Substitutions in a nanobody directed at SUMO

The starting design is a nanobody (VHH) that meets its target, the small ubiquitin-related modifier (SUMO), through its CDR3 loop. Residues are numbered sequentially along each chain, not by an antibody scheme.

Target: MAEQKEEKPASTEHFSIKVKGQDGDEIVFKIKKTTPLKKLMNAYCNRQDVRFDALVFLYDGNRIQPDDTPDALGMEDNDEIDVMVHQVGGH

Starting design: QVQLVETGGGLVQAGGSLRLSCAASGNNVRFDIMGWFRQAPGKQRELVAAITSGGITNYADSVKGRFTISRDNTKGSVYLQMNSLKPEDTAVYYCAALRIIDPDLEIEYWGRGTQVTVSS

The loop runs alongside a target strand, with binder D104, E106 and E108 making backbone hydrogen bonds to target K32, K30 and V28. Binder L105 lies between strand and helix, against target F29, I31, K39 and L40, while binder I107 rests on target F29 and Y109 on target R47. The loop's acidic side chains form salt bridges with target lysines.

All structures and effects described here are computed, and none has been confirmed by experiment. Each trial modifies the working design, meaning the best so far.

1. D to S at position 102 and E to M at position 106 make the modelled interaction much stronger. Binder S102 gives up the salt bridge to target K39. M106 loses the bridge to target K8 but keeps its backbone bond and now lies against target H14 and K30, whose ring and aliphatic stem plausibly suit a flexible nonpolar chain. Binder D104 also exchanges its bridge with target K32 for a hydrogen bond to T35. Neither substitution is tested alone, and both enter the working design.

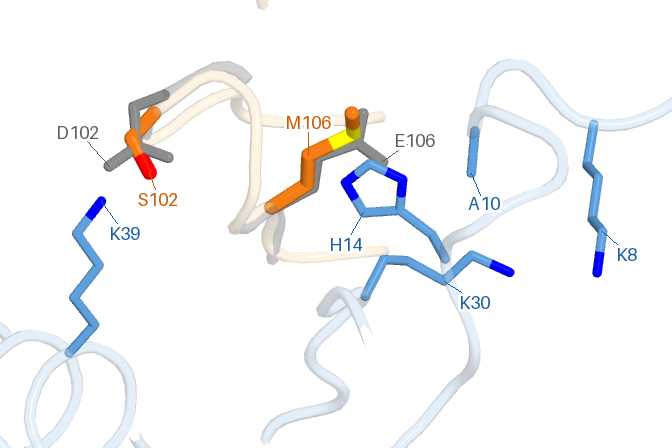
E to M at 106 and D to S at 102 beside target H14, K30 and K39, with old side chains gray, new ones orange and target residues blue. Throughout, dashed lines are the polar contacts of just the one model drawn; the text counts only contacts that most of the models share.

2. With L to N at position 98, I to V at 107 and Y to R at 109, the predicted effect is strongly negative. Binder V107 still reaches target F29, and position 98 loses only a marginal contact. Y109, however, lay against target R47 and hydrogen-bonded to it, whereas R109 brings a positive charge close. Repulsion is a likely contributor, and the working design stays unchanged.

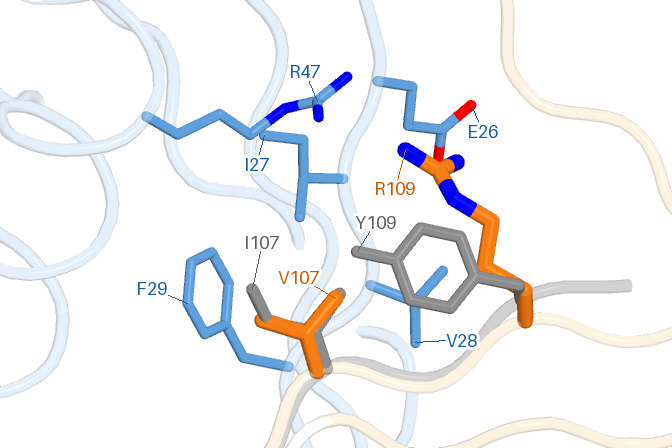
I to V at 107 and Y to R at 109, near target F29 and R47.

3. L to G at position 98, D to S at 104 and Y to T at 109 weaken the modelled interaction greatly. The variant cannot be placed reliably, so its contacts are unknown. Serine cannot reproduce binder D104's salt bridge to target K39, and threonine offers target R47 no ring; either could matter.

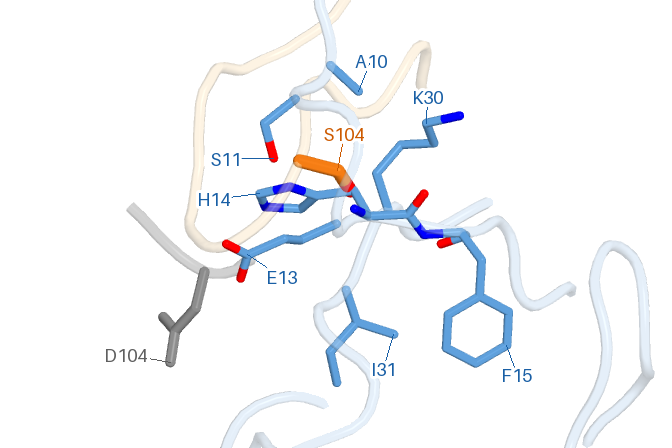
D to S at 104, laid onto the earlier design's pose near target H14, K30 and I31.

4. The predicted effect of D to G at position 104, L to I at 105 and Y to V at 109 is strongly negative, with no dependable pose. Glycine removes the side chain that engaged target T35 and K39, and valine removes the ring beside target R47. Isoleucine branches nearer the backbone than leucine and may fit less well against target F29 and L40.

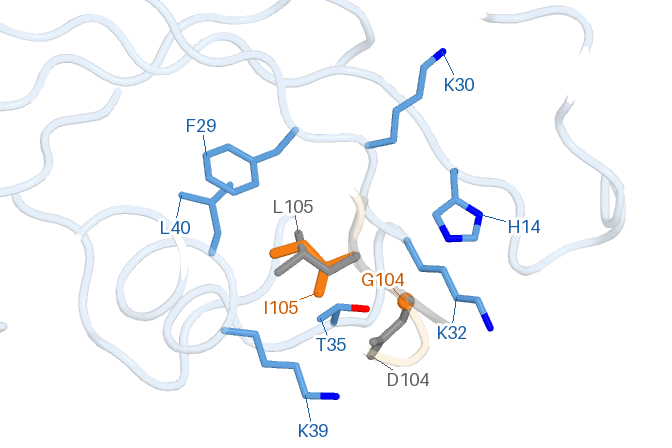
L to I at 105 and D to G at 104, with target F29, T35, K39 and L40.

5. N to E at position 58, A to W at 96 and Y to W at 109 strengthen the modelled interaction. Binder positions 58, in CDR2, and 96 make no consistent target contact before or after. W109 lacks the tyrosine's hydrogen bond but still lies against target R47, and the pose shifts. A broad indole may suit arginine through cation–π attraction, although its share is not isolated. All three are carried forward.

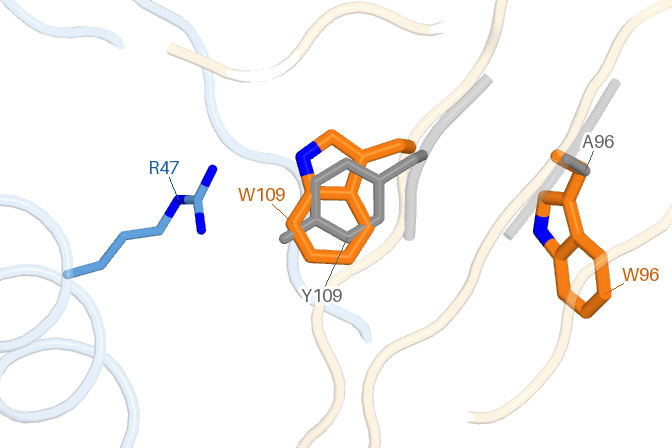
Y to W at 109 and A to W at 96, shown with target R47.

6. Combining P to S at position 103, L to N at 105 and E to W at 108 gives a much weaker modelled interaction. The pose is uncertain, so explanations rest on the earlier contacts. Asparagine would put a polar amide into the hydrophobic site around target F29, tryptophan cannot form a salt bridge with target K30, and serine may loosen the backbone that bonded to target H14.

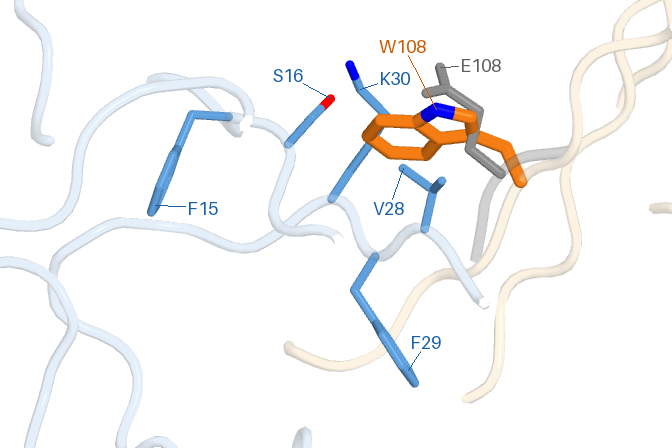
E to W at 108, laid onto the earlier design's pose beside target V28 and K30.

7. For D to Q at position 104, M to T at 106 and W to D at 109, the predicted effect is large and negative. Binder Q104 keeps its backbone bond but loses target K39 and the hydrogen bond to T35. The shorter T106 no longer reaches target H14, and binder E108 loses its bridge to target K30. D109 gains a salt bridge with target R47, which apparently cannot offset these losses.

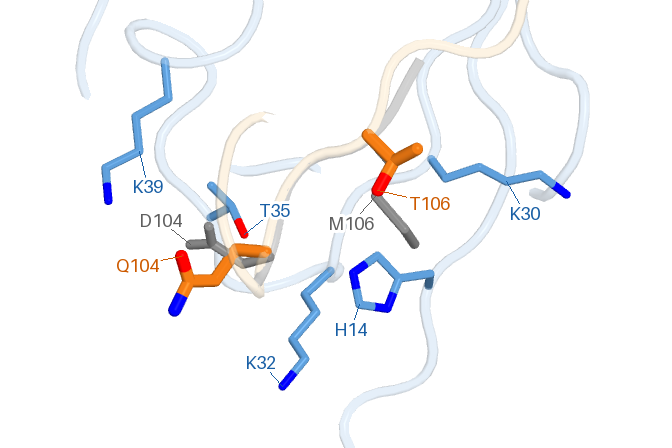
D to Q at 104 and M to T at 106, with target H14, K30, T35 and K39.

8. R to Y at position 30, R to L at 99 and I to L at 101 have a positive predicted effect and join the working design. Binder position 30, in CDR1, remains without a lasting contact. L99 now grazes target R47, and L101 brushes target F29 and A43 as isoleucine did. These contacts explain little, though removing two arginines may help against a positively charged surface.

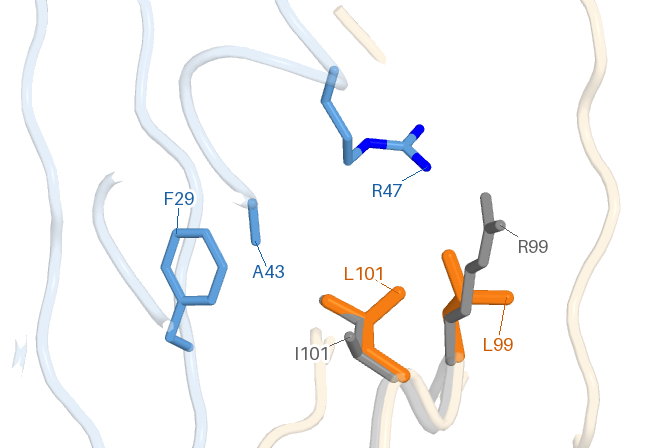
I to L at 101 and R to L at 99, near target F29, A43 and R47.

9. The modelled interaction gets weaker with L to I at position 99 and D to R at 104. Binder position 99 keeps its faint contact with target R47. R104 gains a hydrogen bond to target T34 but loses the one to T35 and the bridge to K39; the pose shifts, and binder S102 loses a hydrogen bond it had made to K39. Reversing the charge beside target lysines is the likelier cause.

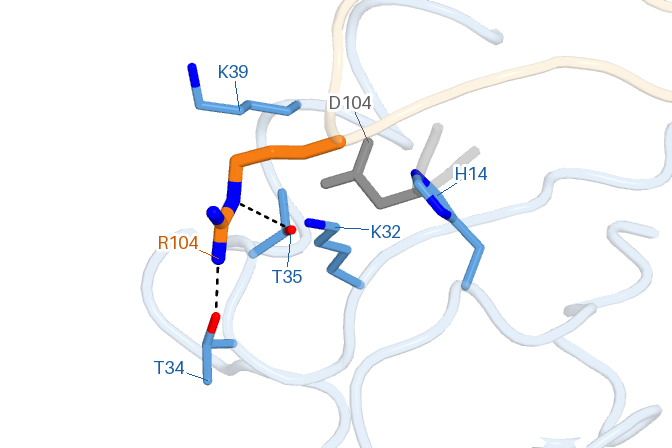
D to R at 104 among target K32, T34, T35 and K39.

10. S to P at position 102 with I to V at 107 weakens the modelled interaction sharply. Binder I107 by now spans target I27, F29 and R47, while the smaller valine reaches only F29. P102 bonds to target K39 through its backbone, but the pose shifts: binder P103 and D104 lose their backbone bonds, and L105 leaves target L40. Proline's rigidity, the reduced packing, or both may unseat the loop.

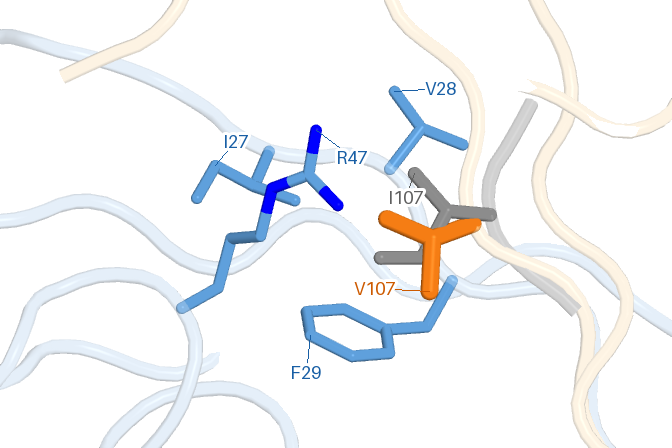
I to V at 107 beside target I27, F29 and R47.

11. D to Y at position 104 and W to H at 109 have a negative predicted effect. Binder Y104 still rests on target K32, T35 and K39, but without the aspartate's side-chain bonds, and S102 loses its bond to K39. H109 hydrogen-bonds to target R47 instead of lying against it. Bulk alone appears insufficient at 104, and the smaller ring at 109 may add to the cost.

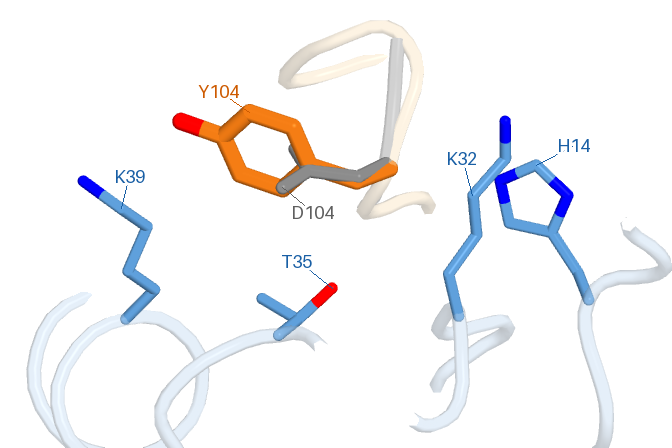
D to Y at 104 with target K32, T35 and K39.

12. After L to I at position 98, S to W at 102 and D to I at 104, the modelled interaction is far weaker. No trustworthy pose emerges. Binder S102 and D104 both offered polar partners to target K39, and their bulky hydrophobic replacements plausibly leave that lysine poorly accommodated.

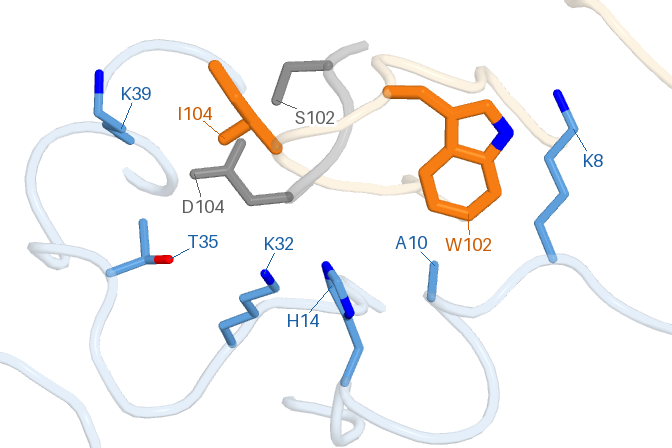
D to I at 104 and S to W at 102, near target K32, T35 and K39.

13. W to A at position 96 and W to Y at 109, both reversions, weaken the modelled interaction. Binder position 96 still has no stable contact, and Y109 hydrogen-bonds to target R47 where tryptophan lay against it. With E58 retained, this supports a contribution from the tryptophans, but cannot separate direct packing at 109 from an indirect effect at 96.

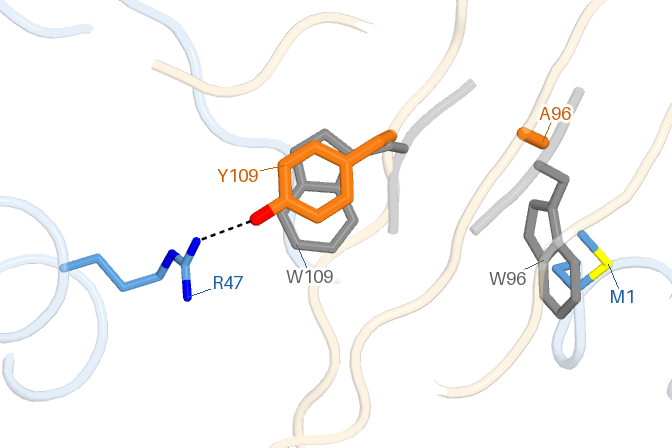
W to Y at 109 and W to A at 96, shown with target M1 and R47.

14. L to I at position 98 and E to D at 108 have a strongly negative predicted effect. Binder D108 keeps the backbone bond to target V28 and the bridge to K30. However, binder positions 98 and 106 stop resting against K30, and S102 loses its bond to target K39. The shorter acid or the branched residue may distort the loop, but the contacts only partly explain so large a decline.

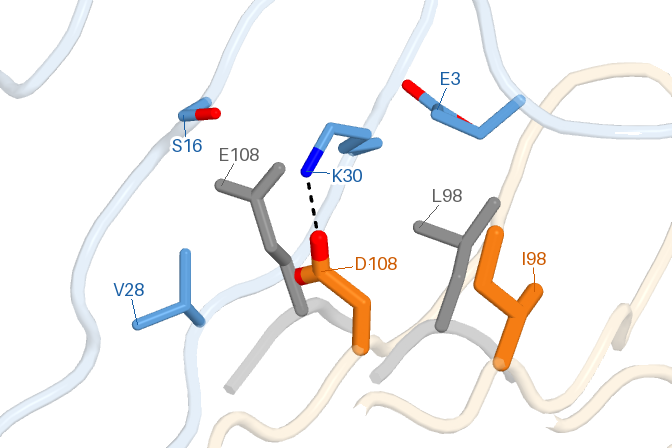
E to D at 108 and L to I at 98, near target V28 and K30.

15. L to W at position 98, L to S at 105 and E to G at 108 leave the modelled interaction much weaker. The binder's placement is again doubtful. Serine is probably too small and polar for the site lined by target F29, I31 and L40, while glycine removes the acid that paired with target K30.

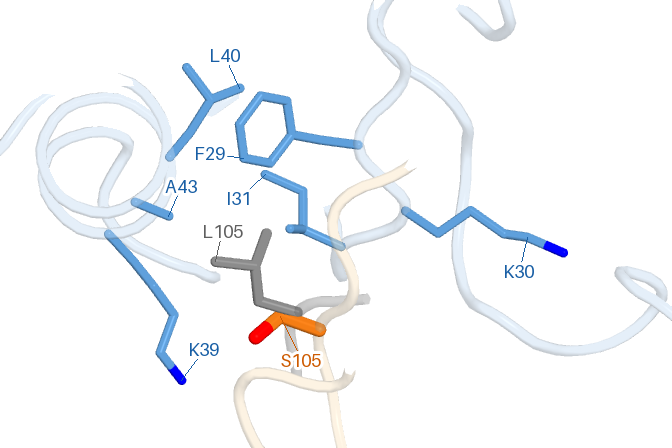
L to S at 105 among target F29, I31, K39 and L40.

16. The predicted effect is negative for D to S at position 104 and L to V at 105. Binder S104 keeps its backbone bond and contact with target T35 but loses the bridge to K39. V105 reaches target F29 and I31 but no longer K39 or L40, and the pose shifts. Both shorter side chains seem to loosen the hold on the helix.

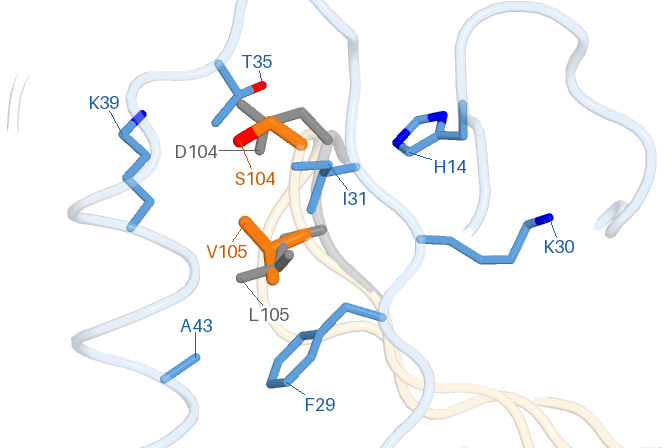
D to S at 104 and L to V at 105, with target F29, I31, T35 and K39.

The best design overall comes from trial 8 and carries the substitutions of trials 1, 5 and 8. Its modelled interaction is much stronger than the starting design's, and its interface is predicted with confidence. Outside CDR3, binder Q1 also contacts target D25 and Q48.

Final design: QVQLVETGGGLVQAGGSLRLSCAASGNNVYFDIMGWFRQAPGKQRELVAAITSGGITEYADSVKGRFTISRDNTKGSVYLQMNSLKPEDTAVYYCWALLILSPDLMIEWWGRGTQVTVSS

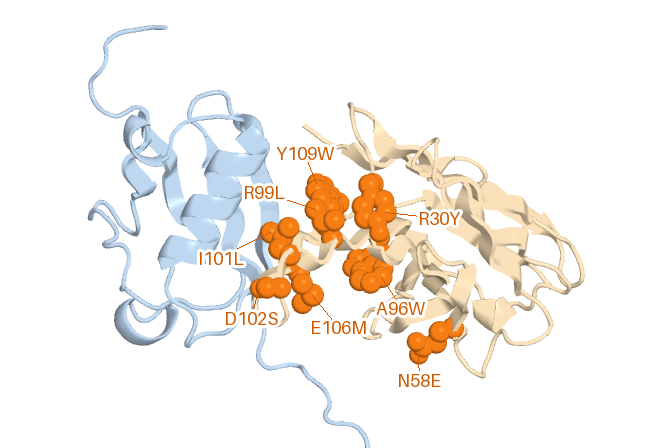
The final complex, with the target pale blue, the binder pale orange and side chains that differ from the start as orange spheres.

For this target, the predictions favor a CDR3 loop whose backbone pairs with target V28, K30 and K32. Nonpolar side chains fill the adjoining surface: leucine at binder 105 between strand and helix, isoleucine at 107 over target F29, methionine at 106 against H14 and K30, and tryptophan at 109 against R47. Polar groups serve the target lysines, with serine at binder 102 and aspartate at 104 facing K39, and glutamate at 108 facing K30.

The predictions disfavor positive charge at 104 or 109, shorter or polar residues at 105, valine at 107, and proline or tryptophan at 102. Every trial replacing binder L98, D104, L105 or E108 also fares worse, even with close chemical relatives. Because substitutions always come in groups, these preferences remain inferences from the combined pattern.